Researcher: The target is a head-tail connector protein from an unclassified Sphingomonas.

Target sequence: MLTVDQKRIILGENATTSDADVQLAYDLYRESLRNHVGADAGPDVYDTLDRLAAAAQRAVRNEVGWDVPAGDLDRPVIDTAASLLVGLWFANREAVAVGTQKAELPLSVTWLLMPIKKWVC

Starting minibinder: SERKEVISYLLRTVKKDYEFYGSLLKKADNDGGGNPIIVKILKSHIESLERLIKRLEKLQKED

Predicted complex (target, then binder):
Amino acid sequence: MLTVDQKRIILGENATTSDADVQLAYDLYRESLRNHVGADAGPDVYDTLDRLAAAAQRAVRNEVGWDVPAGDLDRPVIDTAASLLVGLWFANREAVAVGTQKAELPLSVTWLLMPIKKWVC
Amino acid sequence: SERKEVISYLLRTVKKDYEFYGSLLKKADNDGGGNPIIVKILKSHIESLERLIKRLEKLQKED
Repeated sequence: MLTVDQKRIILGENATTSDADVQLAYDLYRESLRNHVGADAGPDVYDTLDRLAAAAQRAVRNEVGWDVPAGDLDRPVIDTAASLLVGLWFANREAVAVGTQKAELPLSVTWLLMPIKKWVC
Repeated sequence: SERKEVISYLLRTVKKDYEFYGSLLKKADNDGGGNPIIVKILKSHIESLERLIKRLEKLQKED
């Protein structure tokens, strides 16, 4: 089970957002992911979504190169990219569980993130 | 084109999420106004998705 601090990172919430609000926001976010993948409610599904949400948000953050906070105009781009990854990885859960796959981000995800990537000269 | 297909796919995905949060907000209103914190979170999500939809629709037209 994810800690409040882990949920805060996933959501891009800063320290001023209360723990209670972070928990509520994460529960809503996770329900949107469940709706996205079309899965029934259950502890196995929620455990999987917790792991995939954390992994997807981390992968998107690494691609973009900066922390896009909750409330930023570009935050929905982050969340959309992460939901695409969760959907892909939920369908292919075995590859994520192996942990040795060097997953290239899909072109759709890379294209979506390109305009908000931090330029590194 | 590949660009048009990607934009179209993203619009469908974002609109699906927009409709999901919209239905939850409608449900909260029908159940006596709902928890104020949940309502605020839902409205914030909906506003953010509306901005993203407008941005994607603009990109779609520029093609």

Modeller: Every structure and outcome here comes from prediction, with no binding measured.

Researcher: The first step puts Leu10Lys in the binder's first helix and Leu42Gln in its second. Is this variant going to bind worse?

Modeller: Yes, it is predicted to be worse, so the starting design remains the current lead. Both replacements trade a hydrophobic side chain for a polar one, but neither design has a reliable placement on the target, so contacts cannot explain the decline.

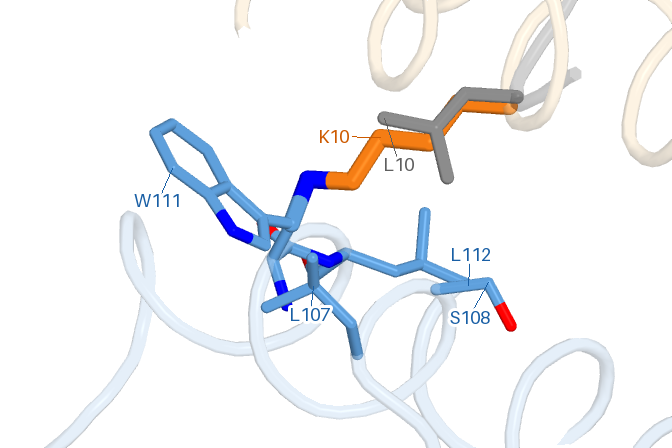
Leu10Lys near target Leu107, Ser108, Trp111 and Leu112, with the old binder laid onto the new pose, the old side chain gray, the new one orange and target residues blue. Only one of the repeated predictions is pictured each time, with dashes for its possible hydrogen bonds; only those that persist from model to model count as bonds in the text.

Researcher: Do Phe20Leu in the first helix, with Ile38Tyr and Leu49Phe in the second, leave binding unchanged?

Modeller: No, predicted binding goes down. One aromatic ring is removed and two are added elsewhere, and with the docking still uncertain I cannot single out a cause.

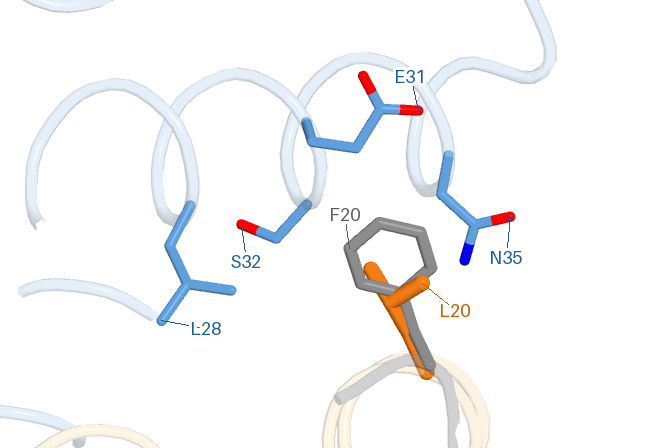
Phe20Leu beside target Leu28, Glu31, Ser32 and Asn35.

Researcher: I only have budget for improvements. Does Arg55Lys, in the second helix, qualify?

Modeller: It doesn't; predicted binding is flat. The replacement keeps a long, positively charged side chain, and the binder still finds no definite position. The current lead stays.

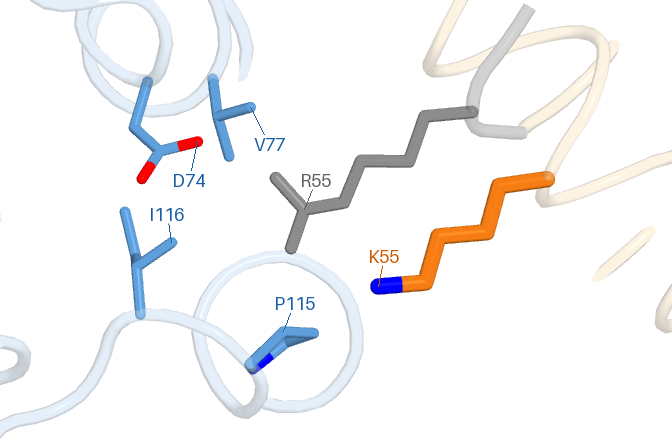
Arg55Lys with target Asp74, Val77, Pro115 and Ile116.

Researcher: I need something at least as good as the current lead. Does Leu52Arg clear that bar?

Modeller: No, it is predicted to fall short. A charge replaces a hydrophobic side chain on the second helix. That could be costly if the site is buried, but neither model is certain enough to show it.

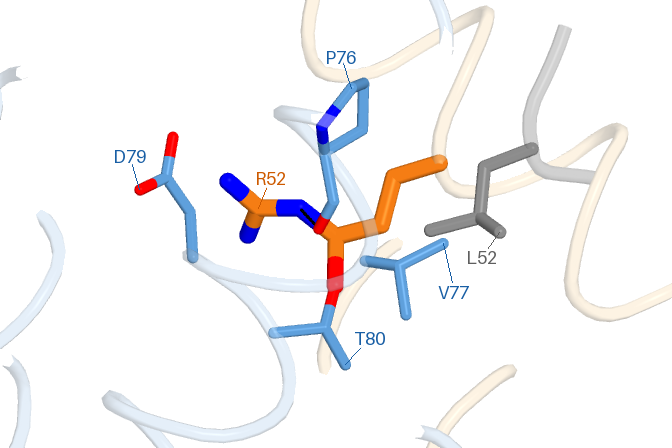
Leu52Arg near target Pro76, Val77, Asp79 and Thr80.

Researcher: Should I worry that Ser48Asn with Arg55Gly might wreck binding?

Modeller: Yes, binding is predicted to worsen. Both lie in the second helix, and asparagine and glycine are generally poor helix formers. That is only a possible cause, as there are no dependable contacts to compare.

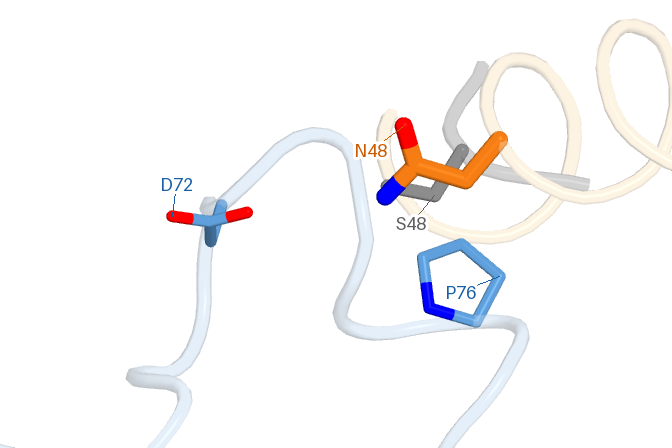
Ser48Asn with target Asp72 and Pro76.

Researcher: Will Glu2Leu make the binder worse?

Modeller: No, it should bind about equally. Trading an acid for a hydrophobic residue in the loop at the start of the chain leaves the docking unresolved, and the replacement is not kept.

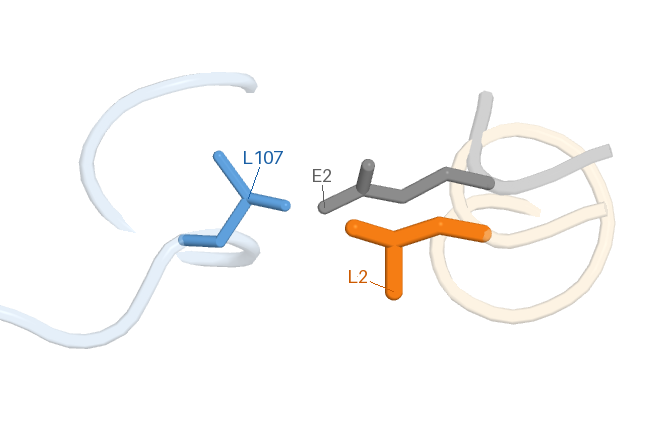
Glu2Leu near target Leu107.

Researcher: Does binding stay the same with Phe20Arg alone?

Modeller: No, computed binding drops. There is still no trustworthy placement, but this single replacement suggests that position 20 in the first helix prefers an aromatic ring to a flexible, charged chain.

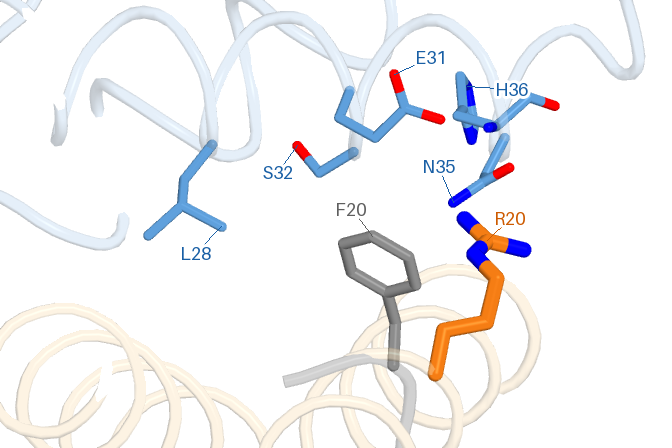
Phe20Arg beside target Leu28, Glu31, Ser32, Asn35 and His36.

Researcher: The next step combines Leu24Phe in the first helix with Ser48Gly and Leu56His in the second. Does it earn a place in my budget?

Modeller: It does; predicted binding goes up, and this becomes the current lead. The binder now docks in a defined way. Its Phe24 rests against target Leu28, a good hydrophobic partner for a ring, while Gly48 just brushes target Pro76 and His56 grazes target Leu112. Phe24 makes the most substantial contact, but the three arrive together and share the credit.

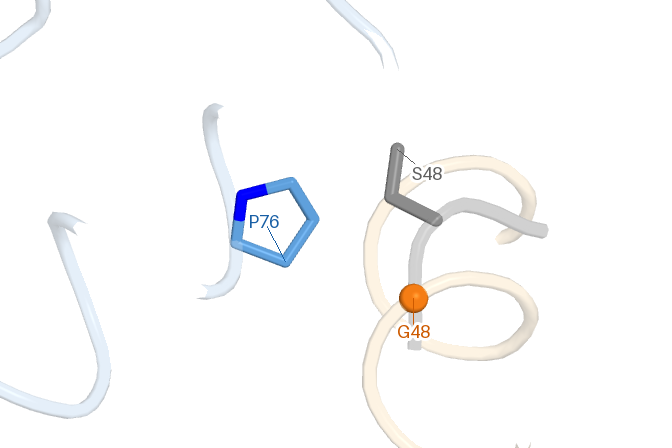
Ser48Gly next to target Pro76.

Researcher: Is Leu49Tyr at least as good as the current lead?

Modeller: Yes, it matches it in the prediction, though it is not adopted. On the second helix, Leu49 only skims target Thr80, whereas tyrosine lies against target Pro76. Aromatic rings often pair well with proline, but here the extra contact brings no clear gain.

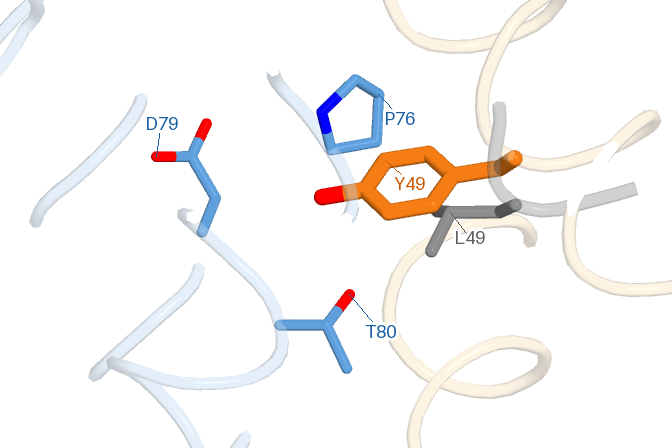
Leu49Tyr with target Pro76, Asp79 and Thr80.

Researcher: Need I worry about Leu42Val?

Modeller: No, it should enhance binding, and it joins the current lead. Leu42 presses against target Leu28, and the shorter valine hardly reaches it. Meanwhile binder Lys16, on the other helix, gains packing against target Asn35. I infer that less bulk at position 42 may let the binder settle more favorably.

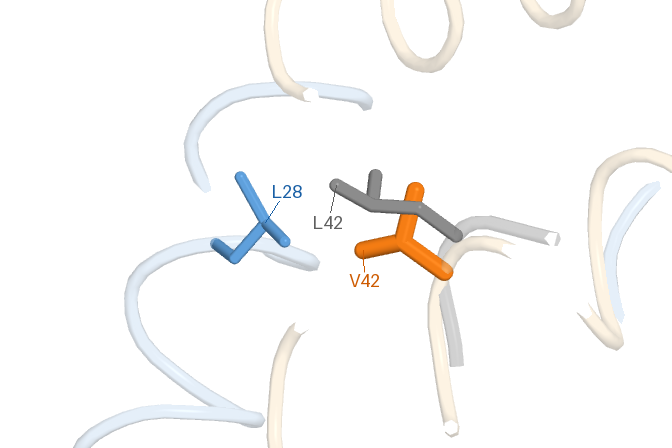
Leu42Val beside target Leu28.

Researcher: Take Leu10Arg, Glu47Asp and Leu52His together. Is that variant going to bind worse?

Modeller: Yes, far worse by prediction, and the defined docking disappears. In the current lead, Leu10 nestles against target Ser108, Trp111 and Leu112, Leu52 sits on target Val77, and Glu47 lightly touches target Leu73. Putting charged or polar groups on those largely hydrophobic patches is a plausible cause. It fits the earlier declines involving Leu10Lys and Leu52Arg, although this step isolates no replacement.

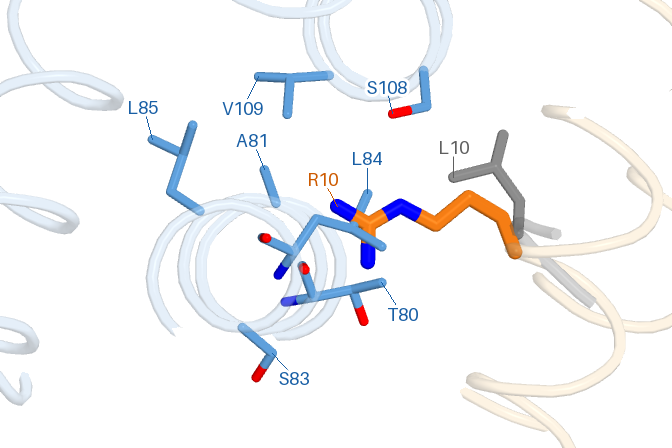
Leu10Arg, with the variant laid onto the earlier design's pose, near target Thr80, Leu84, Ser108 and Val109.

Researcher: Does Arg55Gln leave binding unchanged?

Modeller: Yes, essentially unchanged in the model, so arginine stays. Arg55 leans on target Pro115, while glutamine makes no lasting contact. Neither that contact nor the positive charge seems to contribute much.

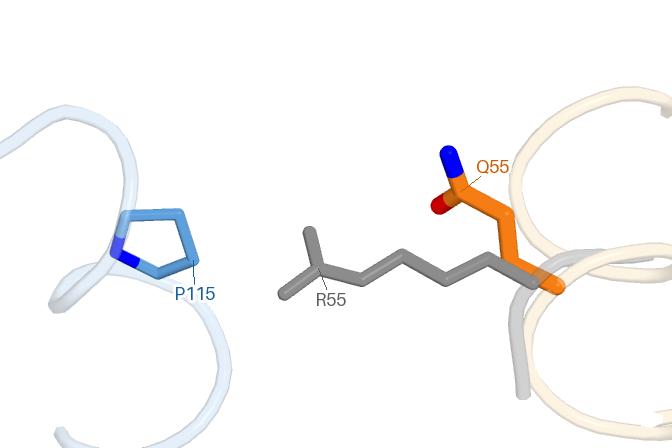
Arg55Gln near target Pro115.

Researcher: Do Val6Ile and Tyr9Glu in the first helix, plus His45Ile in the second, qualify as an improvement?

Modeller: They qualify; predicted binding rises, and all three enter the current lead. Like valine, Ile6 packs against target Leu107, Ser108 and Trp111, and its extra carbon may fill that patch better. Tyr9 lies against target Leu84 and Ser108, whereas Glu9 keeps only the Leu84 packing. His45 grazes target Pro76 and Asp79, and Ile45 only Pro76. With no new partners, the contacts do not reveal which replacement helps.

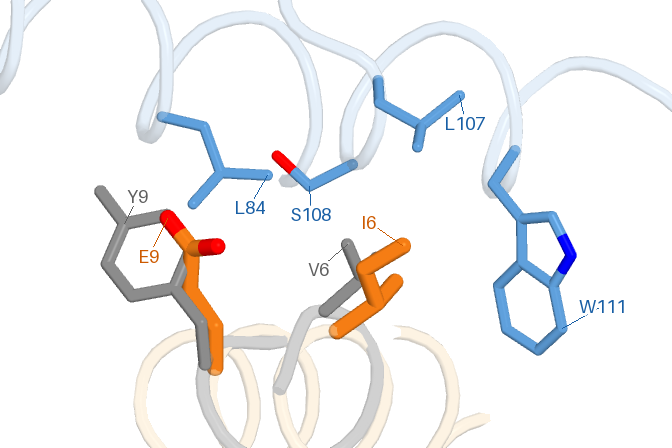
Val6Ile and Tyr9Glu with target Leu84, Leu107, Ser108 and Trp111.

Researcher: Does a variant with Lys16Ser, Phe20Tyr and Arg51Lys hold up against the current lead?

Modeller: No, it is predicted to fall far short, with no reliable placement left. In the current lead, Lys16 hydrogen-bonds to the backbone of target Asn35 and His36 and packs against His36. Phe20 fits among target Leu28, Glu31, Ser32 and Asn35, and Arg51, on the second helix, rests on target Leu73. Serine probably lacks lysine's reach, tyrosine's hydroxyl may crowd a snug site, and lysine lacks arginine's flat guanidinium group. Any of these could contribute.

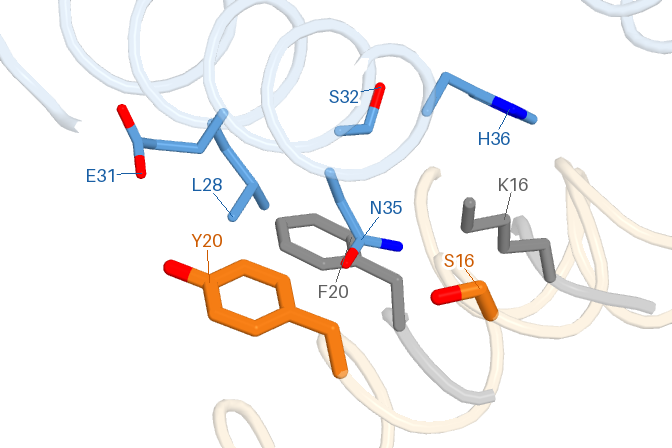
Phe20Tyr and Lys16Ser, with the variant laid onto the earlier design's pose, beside target Leu28, Glu31, Ser32, Asn35 and His36.

Researcher: Should I fear for binding with Ile38Leu?

Modeller: No, the prediction suggests it leaves binding alone, and isoleucine stays. Ile38, early in the second helix, covers target Leu24 and Ala25. Leucine does the same and also reaches target Leu28. This hydrophobic patch appears to accept either shape.

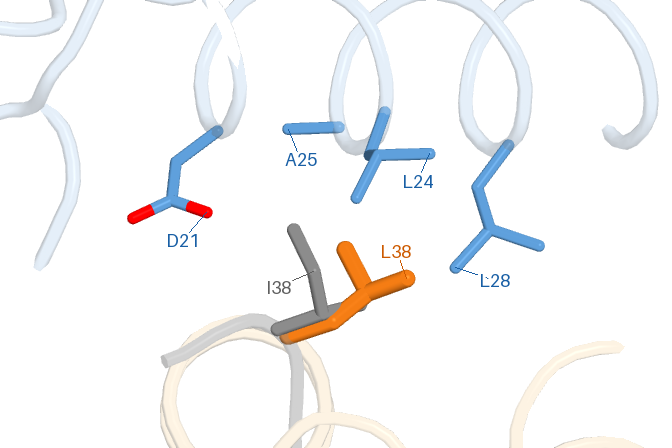
Ile38Leu with target Asp21, Leu24, Ala25 and Leu28.

Researcher: Is Leu10Ile going to weaken binding?

Modeller: No, it is expected to strengthen it, and it goes into the current lead. Isoleucine keeps leucine's packing against target Trp111 and Leu112 but gives up Ser108. Binder Lys16 also loses its hydrogen bond to the target's His36 backbone. Those losses do not explain a gain. Perhaps isoleucine, which branches nearer the backbone, fits the hydrophobic surface better.

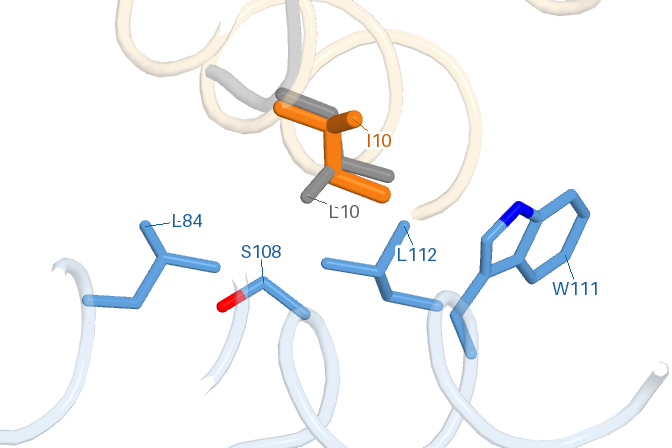
Leu10Ile beside target Leu84, Ser108, Trp111 and Leu112.

Researcher: Is binding unchanged by Arg3Pro together with Glu47Lys?

Modeller: No, computed binding goes up, and both are carried forward. Arg3 lies against target Trp111, which proline only brushes. Glu47 packs against target Leu73, while lysine has no consistent partner. Again the contacts do not account for the result. Proline can suit the beginning of a helix, as here, and the charge reversal could alter electrostatics, but I cannot separate them.

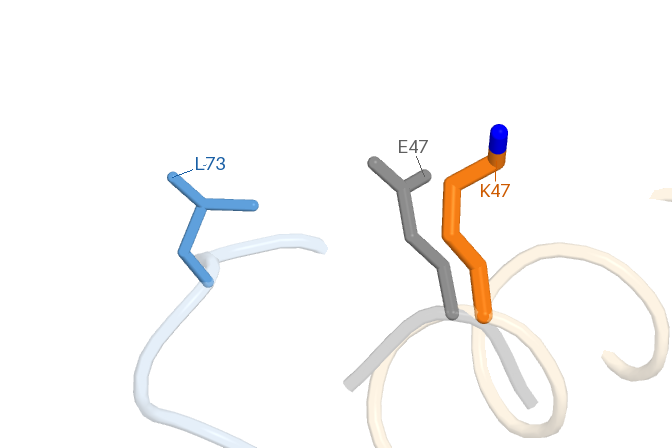
Glu47Lys near target Leu73.

Researcher: Does Leu49Tyr, now made on this current lead, merit my budget?

Modeller: It doesn't; predicted binding goes down. Leu49 lightly touches target Pro76 and Thr80, and tyrosine again settles against Pro76. Binder Asp17 gains a hydrogen bond to target Ser83, but binder Lys16 loses both its packing on target Asn35 and its hydrogen bond to that residue's backbone. The ring may shift the binder at Lys16's expense. When this replacement was neutral, Lys16 did not yet pack against Asn35, so there may have been less to lose.

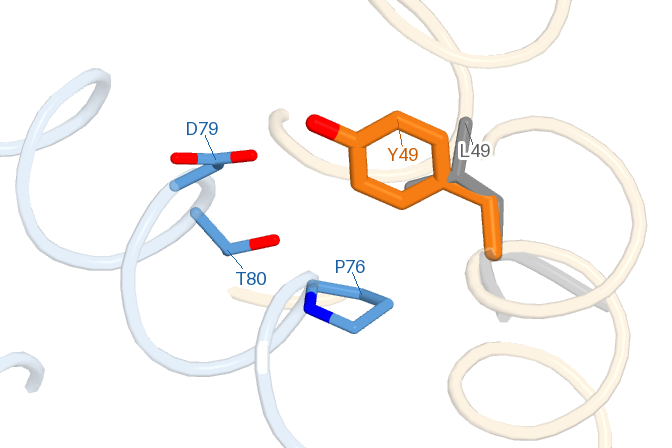
Leu49Tyr among target Pro76, Asp79 and Thr80.

Researcher: Do Lys16Pro and Phe24Lys together at least match the current lead?

Modeller: No, the prediction puts them far below it. Lys16 packs against target Asn35 and His36 and hydrogen-bonds to the Asn35 backbone. Proline retains only a faint touch on Asn35 and, in mid-helix, probably distorts the binder. Lys24 still lies against target Leu28, as Phe24 does, but brings a charge to a hydrophobic partner. Either replacement could be responsible.

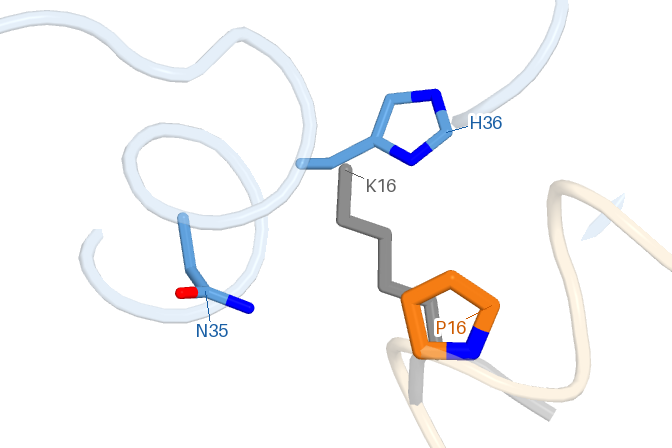
Lys16Pro next to target Asn35 and His36.

Researcher: Which design comes out best overall?

Modeller: The one reached with Arg3Pro and Glu47Lys. It also carries Val6Ile, Tyr9Glu, Leu10Ile, Leu24Phe, Leu42Val, His45Ile, Ser48Gly and Leu56His. It is predicted to bind far better than the starting design, with a confidently modelled interface.

Final sequence: SEPKEIISEILRTVKKDYEFYGSFLKKADNDGGGNPIIVKIVKSIIKGLERLIKRHEKLQKED

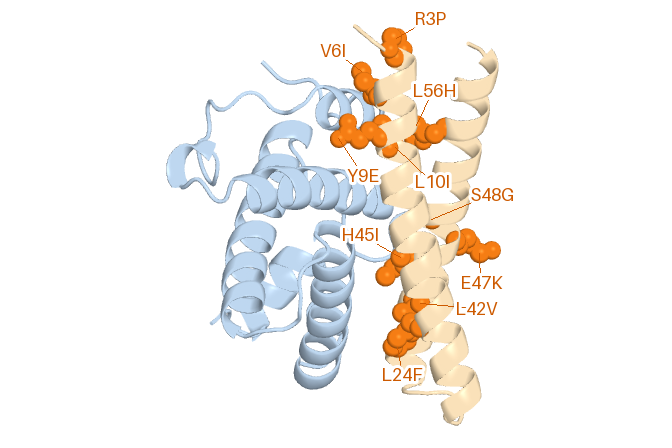
The whole final complex, with the target pale blue, the binder pale orange and side chains that differ from the start as orange spheres.

Researcher: What does this target want from a binder?

Modeller: The predictions favor an interface carried mainly by the binder's first helix. At one end, hydrophobic Ile6, Ile7 and Ile10 gather around target Trp111, with isoleucine preferred to leucine at position 10. Binder Glu9 packs against target Leu84 and, in this design, hydrogen-bonds to target Ser108, while binder Thr13 and Val14 cover target Thr80.

The middle favors polar groups that can reach their partners: binder Lys16 bonds to the target's Asn35 backbone, and binder Asp17 to target His36. Further along, aromatic Phe20, Tyr21 and Phe24 surround target Leu28, with Tyr21 also hydrogen-bonding to target Ser32. Several of these residues are never varied, so their roles rest on modelled contacts alone.

On the second helix, the predictions favor an aliphatic side chain at 38 against target Leu24 and Ala25, the smaller valine at 42, and leucine at 52 against target Pro76 and Val77. Binder Ile37 rests on target Asp21, and binder Arg51 packs against target Leu73 and bonds to its backbone.

They disfavor arginine at 20 or 52 and tyrosine at 49 in the mature interface. From combined replacements, and so less certainly, they also argue against a charge at 10 or 24 and against giving up Lys16. Extra contact is not enough in itself: several predicted gains come with less contact at the replaced position.